# Designing a minibinder for an Alkalicoccobacillus nucleotidyltransferase family protein

Target sequence: MMLSLLSKLQNAFDEMNVTWAVGGSLMLQLRGLSTIPNDIDLLVTEEDAPKLIQQLNSIGTPLEMPKKQTVLTSSTFAKYDFDGVGVDVMVNFGVKHEKGTYICLLDHDSISDNPMTSGHAYPLSALEDWYVLYLLMPNRESKVALIEKHFMKEGIRKPHLFERALRQPLPEHVELKIFEMLGLP

Starting binder: MPRQIEVKSLKELKKEFLKYADPPIILRFYYSEKEGAYYAYLFVWSPSGRIDKVIRVRLTEEDLKQ

This is the structural model for those sequences.
């Protein structure tokens, strides 16, 4: 159900030539990490967000945004229901923390082209970006551990994303984790 | 891996900082449990956005009081 929906969405987005990627738990699962996603998390560039959102408004059921906002930020945030499957859309997704707000930029450097499941090549956001995001979010220790286990086994693939993250304000404990991943003192 | 350079004094680290006033440089202070000492770090980015080098100094007790 979730993957068949993702394939339909990808087909629609490909016709529109938008820059987007799968994030969150579904991205982890598609990379072979042991987690069960509840929703489809989509990242899209600010430039392409209006076209992608217009398409989703026409084929899905828009949902009201939760009134309870936490540390998560997005310049545009939309939620949809597709026959019981939730789809979230985020633009310039970020996390507030004690030293500021970290913004995870989506661009061609942060998107993977690797085909993984069902013969489809889904655009996947980077594990490195989500490692930083999950370190900043409350109650995501299991996701952090899954990604760390993967990095210990396979190594990091996009060290420049960690380096890019260090240019923004981050809590010390997050910076130290990034230094560890980069092999820095 | 970026180049790692260790200088001998905080004065030398500050001198290195001045060489890179235009490039984005981040100065960090923290304790290295592996080394058992406090260090100051300069991170020098290349124009492409990668870390070009890391320059560090082991801090003395006098350094920590300043």
């Amino acid at each position: 159900m979730m993957l068949s929906l993702l394939s339909k969405l990808q087909n629609a987005f490909d016709e529109m030539n938008v820059t987007w990627a799968v994030g969150g738990s579904l991205m982890l699962q598609l990379r072979g990490l042991s987690t069960i996603p509840n929703d489809i998390d989509l990242l899209v560039t600010e430039e392409d967000a209006p076209k992608l959102i217009q398409q989703l408004n026409s084929i899905g059921t828009p949902l009201e945004m939760p009134k309870k906002q936490t540390v998560l930020t997005s310049s545009t945030f939309a939620k949809y229901d597709f026959d019981g499957v939730g789809v979230d859309v985020m633009v310039n997704f970020g996390v507030k923390h004690e030293k500021g707000t970290y913004i995870c930029l989506l661009d061609h450097d942060s998107i993977s082209d690797n085909p993984m499941t069902s013969g489809h090549a889904y655009p996947l956001s980077a594990l490195e970006d989500w490692y930083v995001l999950y370190l900043l979010m409350p109650n995501r220790e299991s996701k952090v551990a899954l990604i760390e286990k993967h990095f210990m086994k396979e190594g990091i693939r996009k060290p420049h994303l960690f380096e890019r993250a260090l240019r923004q304000p981050l809590p010390e404990h997050v910076e130290l984790k990034i230094f560890e991943m980069l092999g820095l003192p | 891996m970026p180049r790692q350079i260790e200088v001998k004094s905080l004065k030398e680290l500050k001198k290195e900082f001045l060489k890179y006033a235009d490039p984005p440089i981040i100065l960090r202070f923290y304790y290295s449990e592996k080394e058992g000492a406090y260090y100051a770090y300069l991170f020098v980015w290349s124009p492409s956005g990668r870390i070009d080098k890391v320059i560090r100094v082991r801090l003395t007790e006098e350094d920590l009081k300043q």

Every structure and binding outcome here comes from prediction, not measurement.

## The binder's second strand and loops

Q: In what direction, if any, would p.Arg28Tyr with p.Tyr30Lys move predicted binding?

A: Downward. These mutations exchange aromatic and positive side chains on the binder's second strand. Neither the start nor the variant docks convincingly, so contacts cannot explain the drop. The start remains the baseline.

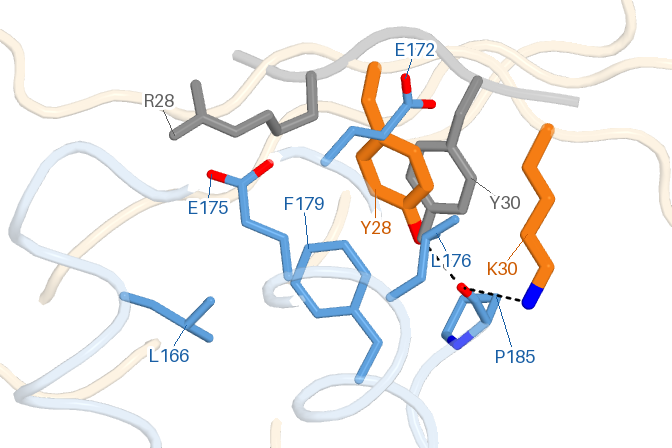
Binder mutations p.Arg28Tyr and p.Tyr30Lys (old side chains gray, new orange), with target Glu175, Leu176 and Phe179 in blue. Each close-up shows one of several predicted models, with close polar atoms joined by dashes; some don't hold up in repeat predictions, and the text doesn't count them.

Q: Do the loop mutations p.Met1Gln and p.Pro24Arg sacrifice binding strength?

A: No, predicted strength is about the same. Neither new polar side chain finds a lasting partner on the target, and the baseline stays.

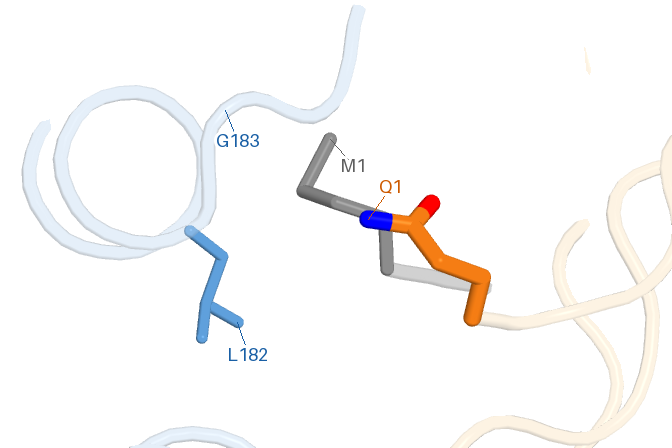
Mutation p.Met1Gln with target Leu182 and Gly183.

Q: Is the p.Pro2Ala variant predicted to be better, worse or tied?

A: Tied. Replacing this rigid loop residue leaves the binder's placement uncertain, and the mutation is not kept.

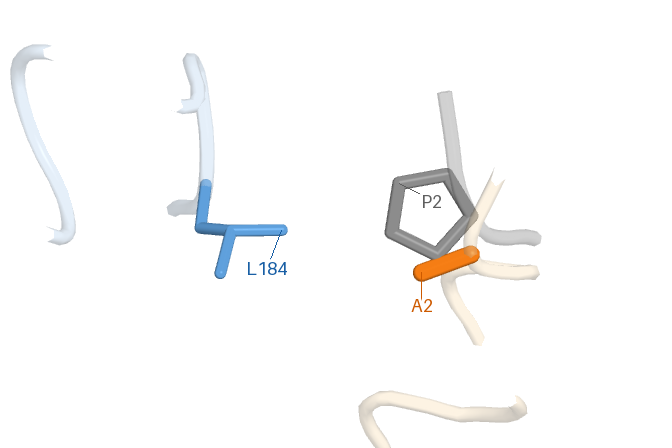
Mutation p.Pro2Ala with target Leu184.

Q: Is p.Pro24Asp with p.Tyr30Phe a good or bad idea for binding?

A: Good; predicted affinity rises, and a defined interface appears. Binder Asp24 forms a salt bridge with target Arg167, while Phe30 rests against target Glu172, Leu176 and Phe179. Charge pairing and a ring without a hydroxyl to bury could both help. This variant becomes the baseline.

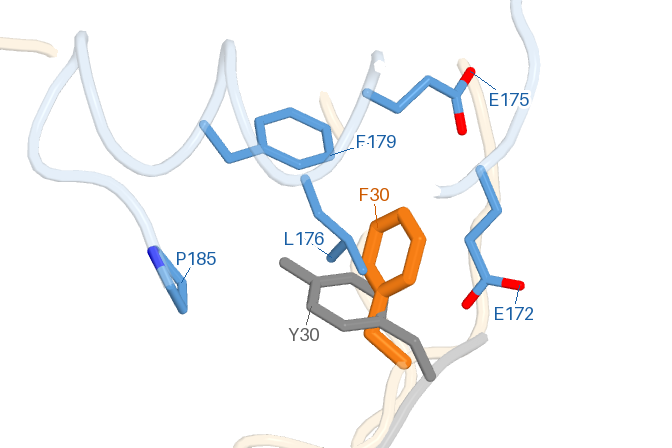
Mutation p.Tyr30Phe with target Glu172, Leu176 and Phe179.

Q: With p.Met1Leu and p.Gly49Asp, does the binder hold the target any differently?

A: Yes, it is predicted to lose hold. In the baseline's loops, Met1 only grazes target Leu182 and Gly183, and Gly49 grazes target Glu163 and Arg167. The variant has no reliable placement. Aspartate might repel Glu163 or restrict the loop, but the two mutations cannot be separated. Both are dropped.

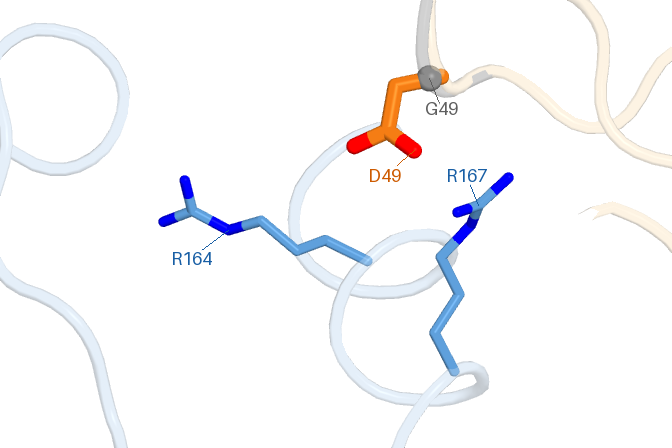
Mutation p.Gly49Asp with target Arg164 and Arg167.

## The sheet against the target's helices

Q: What is the likely effect of p.Phe43Leu?

A: Likely a gain in binding. On the third strand, Phe43 packs against target Phe179, whereas Leu43 reaches both Phe179 and Leu166. Binder Tyr41 now meets Phe179 too, and Gln4 gains contact with target Pro185 and a hydrogen bond to the target's Gly183 backbone. The smaller side chain may let the sheet settle more snugly, although Asp24 loses its salt bridge. Leu43 joins the baseline.

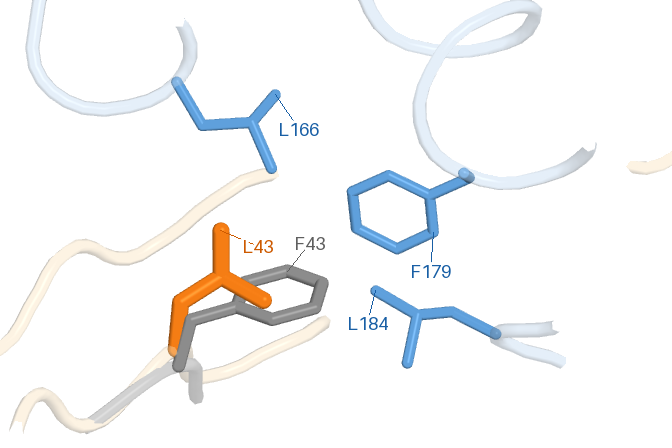
Mutation p.Phe43Leu with target Leu166, Phe179 and Leu184.

Q: Which way would p.Ile26Lys with p.Val57Ala move predicted binding?

A: Downward. On the second strand, Ile26 lies against target Arg167, but Lys26 merely brushes target Pro169. Binder Asp22 and Asp24 gain salt bridges to Arg167, while the hydrogen bonds from Gln4 to target Gly183 and from the Pro23 backbone to Arg167 disappear. Position 57, on the fourth strand, has no steady contact either way, so any effect there is probably indirect. The baseline stays.

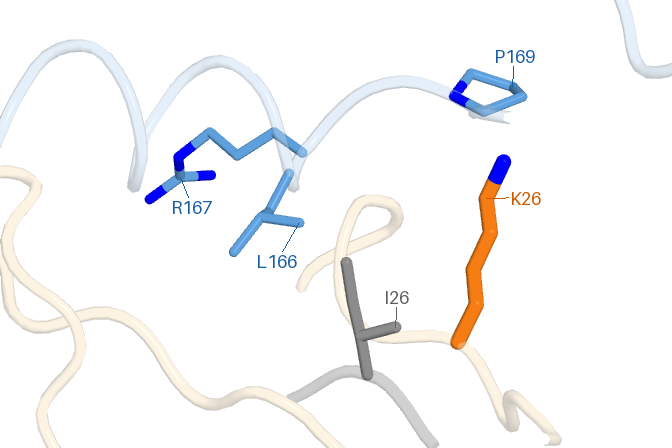
Mutation p.Ile26Lys with target Leu166, Arg167 and Pro169.

Q: Does p.Phe30Tyr with p.Ile51Lys cost binding strength?

A: Yes, a great deal in the prediction. Baseline Phe30 nestles among target Glu172, Glu175, Leu176 and Phe179. Loop residue Ile51 leans on target Glu163 and hydrogen-bonds to it through its backbone. The variant no longer docks reliably, and either added polar group could be responsible. Neither is kept.

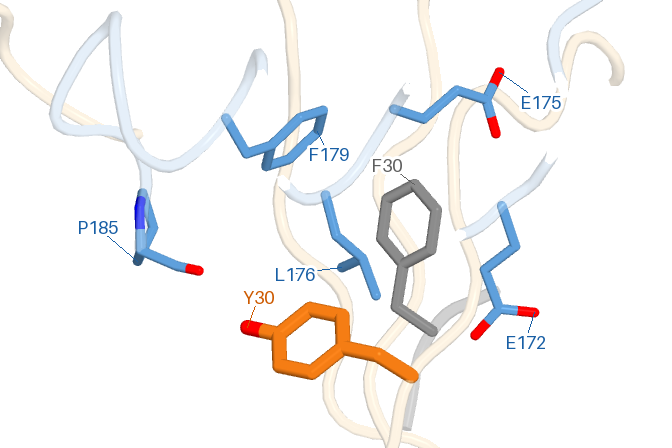
Mutation p.Phe30Tyr, overlaid on the baseline pose, with target Glu172, Glu175, Leu176 and Phe179.

Q: Is the variant with p.Gln4Leu and p.Arg50Tyr predicted to be better, worse or tied?

A: Worse. On the first strand, Leu4 still touches target Pro185 but lacks glutamine's hydrogen bond to Gly183. In the loop, Tyr50 keeps contact with target His160 but gives up arginine's packing and salt bridge with Glu163. Binder Met1 gains target Leu182, while Pro23 loses its bond to target Arg167 and Tyr41 its packing on Pro185. The lost polar pairings plausibly contribute, and the baseline stays.

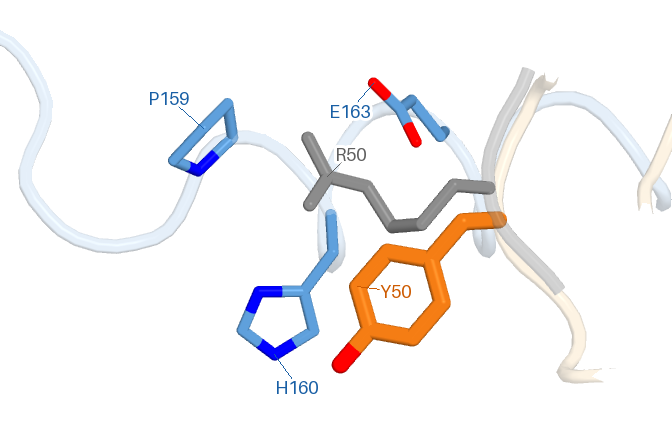
Mutation p.Arg50Tyr with target Pro159, His160 and Glu163.

Q: Is p.Leu43Arg a good or bad idea for binding?

A: Bad; predicted binding drops sharply, and no dependable pose remains. Arginine puts a long, charged side chain where leucine meets target Leu166 and Phe179, a nonpolar patch that probably cannot compensate for burying a charge. Leu43 stays.

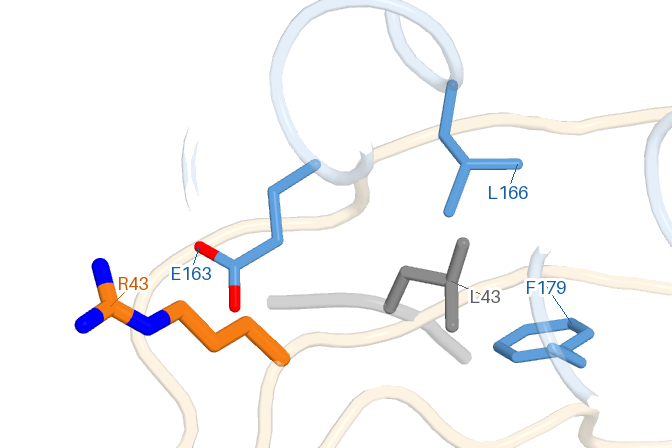
Mutation p.Leu43Arg with target Glu163, Leu166 and Phe179.

Q: With p.Pro23Lys and p.Ile26Lys, does the binder's grip change?

A: Yes, it is predicted to hold on better. Loop position 23 loses its backbone bond to target Arg167, and Lys23 finds no stable contact. Lys26 trades isoleucine's packing on Arg167 for a salt bridge with target Glu175 and hydrogen bonds to the target's Leu166 and Gln168 backbone. Binder Asp24 regains its bridge to Arg167, Arg28 packs against Glu175, and Trp45 bonds to the target's Glu163 backbone.

Lys26 lacks these partners in the variant with Ala57, so its value seems to depend on context; perhaps removing proline lets the loop adjust. Both lysines enter the baseline.

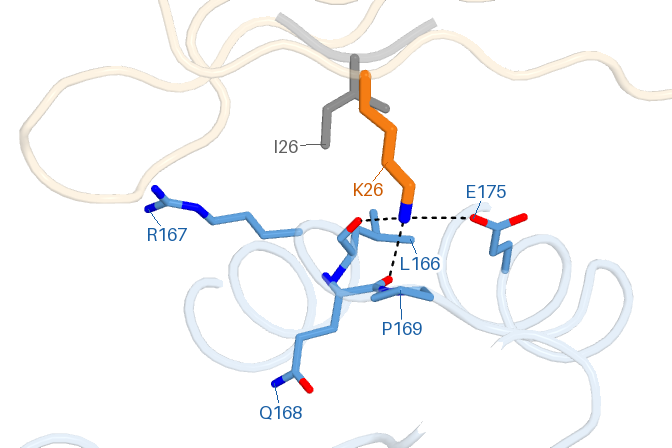
Mutation p.Ile26Lys with target Leu166, Gln168 and Glu175.

Q: What is the likely effect of p.Phe30Arg?

A: Likely a large loss in binding. Arg30 hydrogen-bonds to the target's Pro185 backbone, and binder Gln4 picks up target Leu184, but the ring's packing against target Glu172, Glu175, Leu176 and Phe179 is gone. Despite the two glutamates, this site appears to favor nonpolar bulk over positive charge. Phe30 stays.

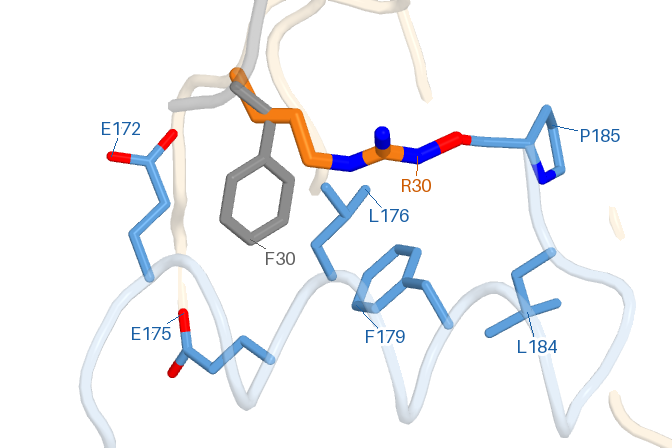
Mutation p.Phe30Arg with target Glu175, Leu176, Phe179 and Pro185.

Q: In what direction would p.Arg28Glu with p.Phe30Tyr move predicted binding?

A: Steeply downward, with no trustworthy pose. Baseline Arg28 packs against target Glu175 and forms a salt bridge with it, so glutamate would presumably be repelled. Tyr30 adds a hydroxyl beside target Leu176 and Phe179. No design here with Tyr30 docks confidently, though this variant cannot isolate its effect. The baseline stays.

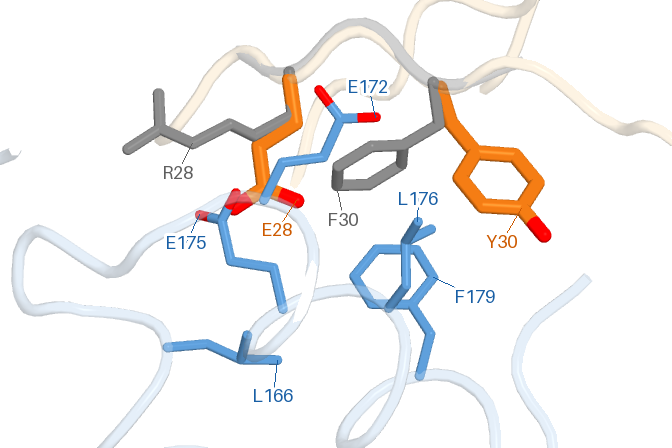
Mutations p.Arg28Glu and p.Phe30Tyr, overlaid on the baseline pose, with target Glu175, Leu176 and Phe179.

Q: Does p.Arg28His with p.Arg50Leu sacrifice binding strength?

A: Yes, predicted strength falls heavily. His28 hydrogen-bonds to target Glu175 and packs against it and Phe179, but the salt bridge is lost. Leu50 keeps target His160 and loses Glu163. Removing two charge pairs is a plausible cause, with each share unknown. Both arginines stay.

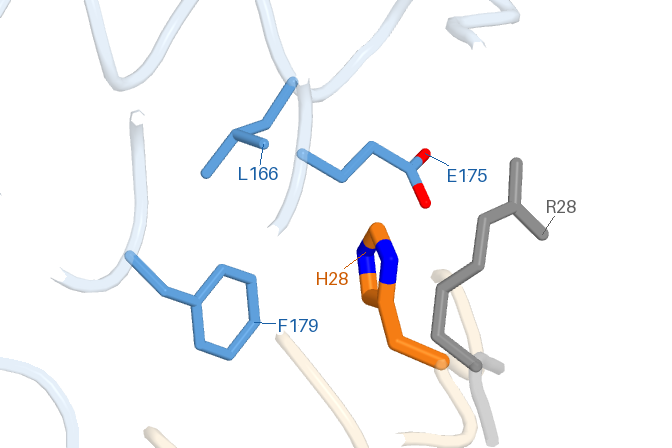
Mutation p.Arg28His with target Leu166, Glu175 and Phe179.

## Around the target's C-terminal loop

Q: Is the p.Tyr41Phe variant predicted to be better, worse or tied?

A: Far worse. This third-strand ring still packs against target Phe179 and Pro185, but without its hydroxyl it loses the hydrogen bond to the Pro185 backbone. Binder Gln4 also shifts from Pro185 to target Leu184, and Arg50 stops packing against target Glu163. The hydroxyl may therefore help position the whole binder. Tyr41 stays.

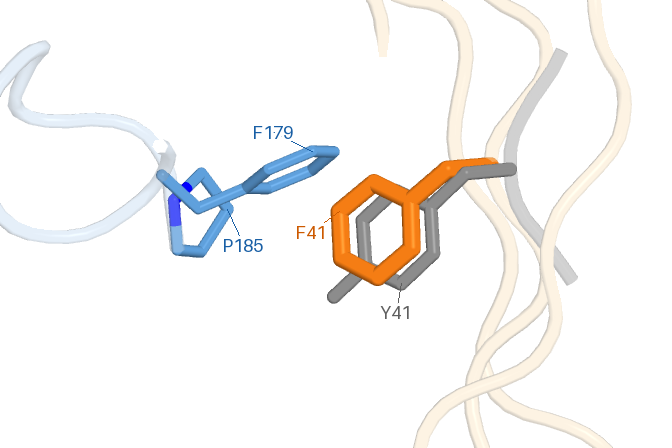
Mutation p.Tyr41Phe with target Phe179 and Pro185.

Q: Is p.Pro2Met with p.Gln4Val a good or bad idea for binding?

A: Good; predicted affinity rises. Met2 takes over proline's contact with target Leu184, and Val4 takes over glutamine's with target Pro185, while binder Tyr41 stops packing against Pro185. These contacts do not explain the gain, though both new side chains suit nonpolar partners and valine favors strands. Both are kept.

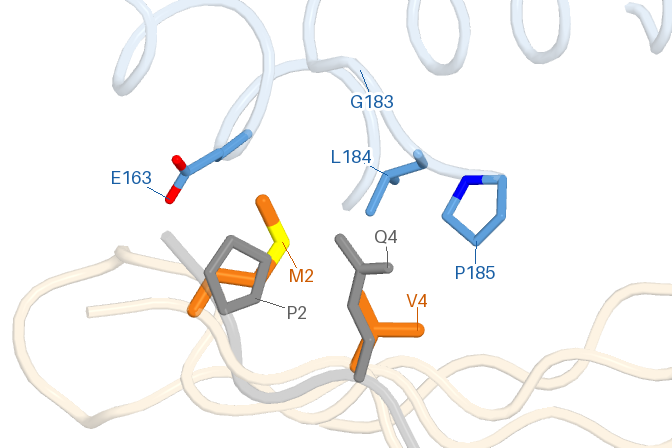
Mutations p.Pro2Met and p.Gln4Val with target Leu184 and Pro185.

## What the target wants

The best design overall carries p.Pro2Met, p.Gln4Val, p.Pro23Lys, p.Pro24Asp, p.Ile26Lys, p.Tyr30Phe and p.Phe43Leu. Its interface is confidently modelled, and its predicted binding is far better than the start's.

Its sequence: MMRVIEVKSLKELKKEFLKYADKDIKLRFFYSEKEGAYYAYLLVWSPSGRIDKVIRVRLTEEDLKQ

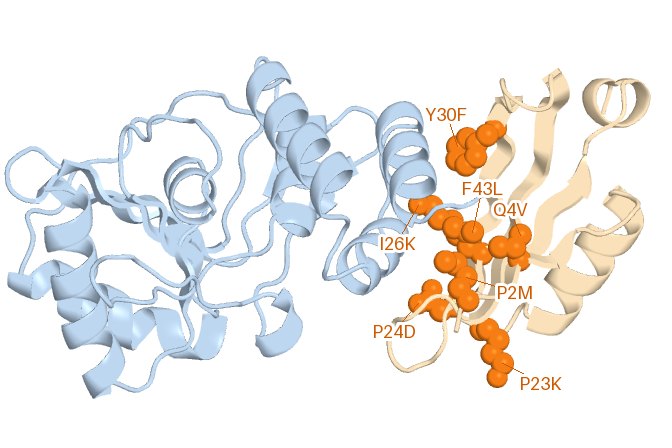
The final complex, with the target pale blue, the binder pale orange and side chains that differ from the start as orange spheres.

The predictions favor a nonpolar center, with binder Phe30 against target Leu176 and Phe179, and Leu43 against Phe179. Binder Tyr41 supplies both a ring for Phe179 and a hydroxyl for the target's Pro185 backbone. Nearby, nonpolar binder Met2 and Val54 cover target Leu184, while Val4 and Arg56 rest on Pro185.

Around that center, they favor complementary charges: binder Lys26 and Arg28 for target Glu175, Arg50 for target Glu163, and Asp24 for target Arg167. Binder Trp45 and Ile51 add packing and hydrogen bonds along the helix bearing Glu163. These residues are not mutated singly, so their individual worth is uncertain.

The clearest things to avoid are arginine at binder position 30 or 43 and removal of the Tyr41 hydroxyl, each of which alone causes a large predicted loss. On the weaker evidence of paired mutations, the predictions also disfavor tyrosine at 30 and giving up the positive charge at 28 or 50.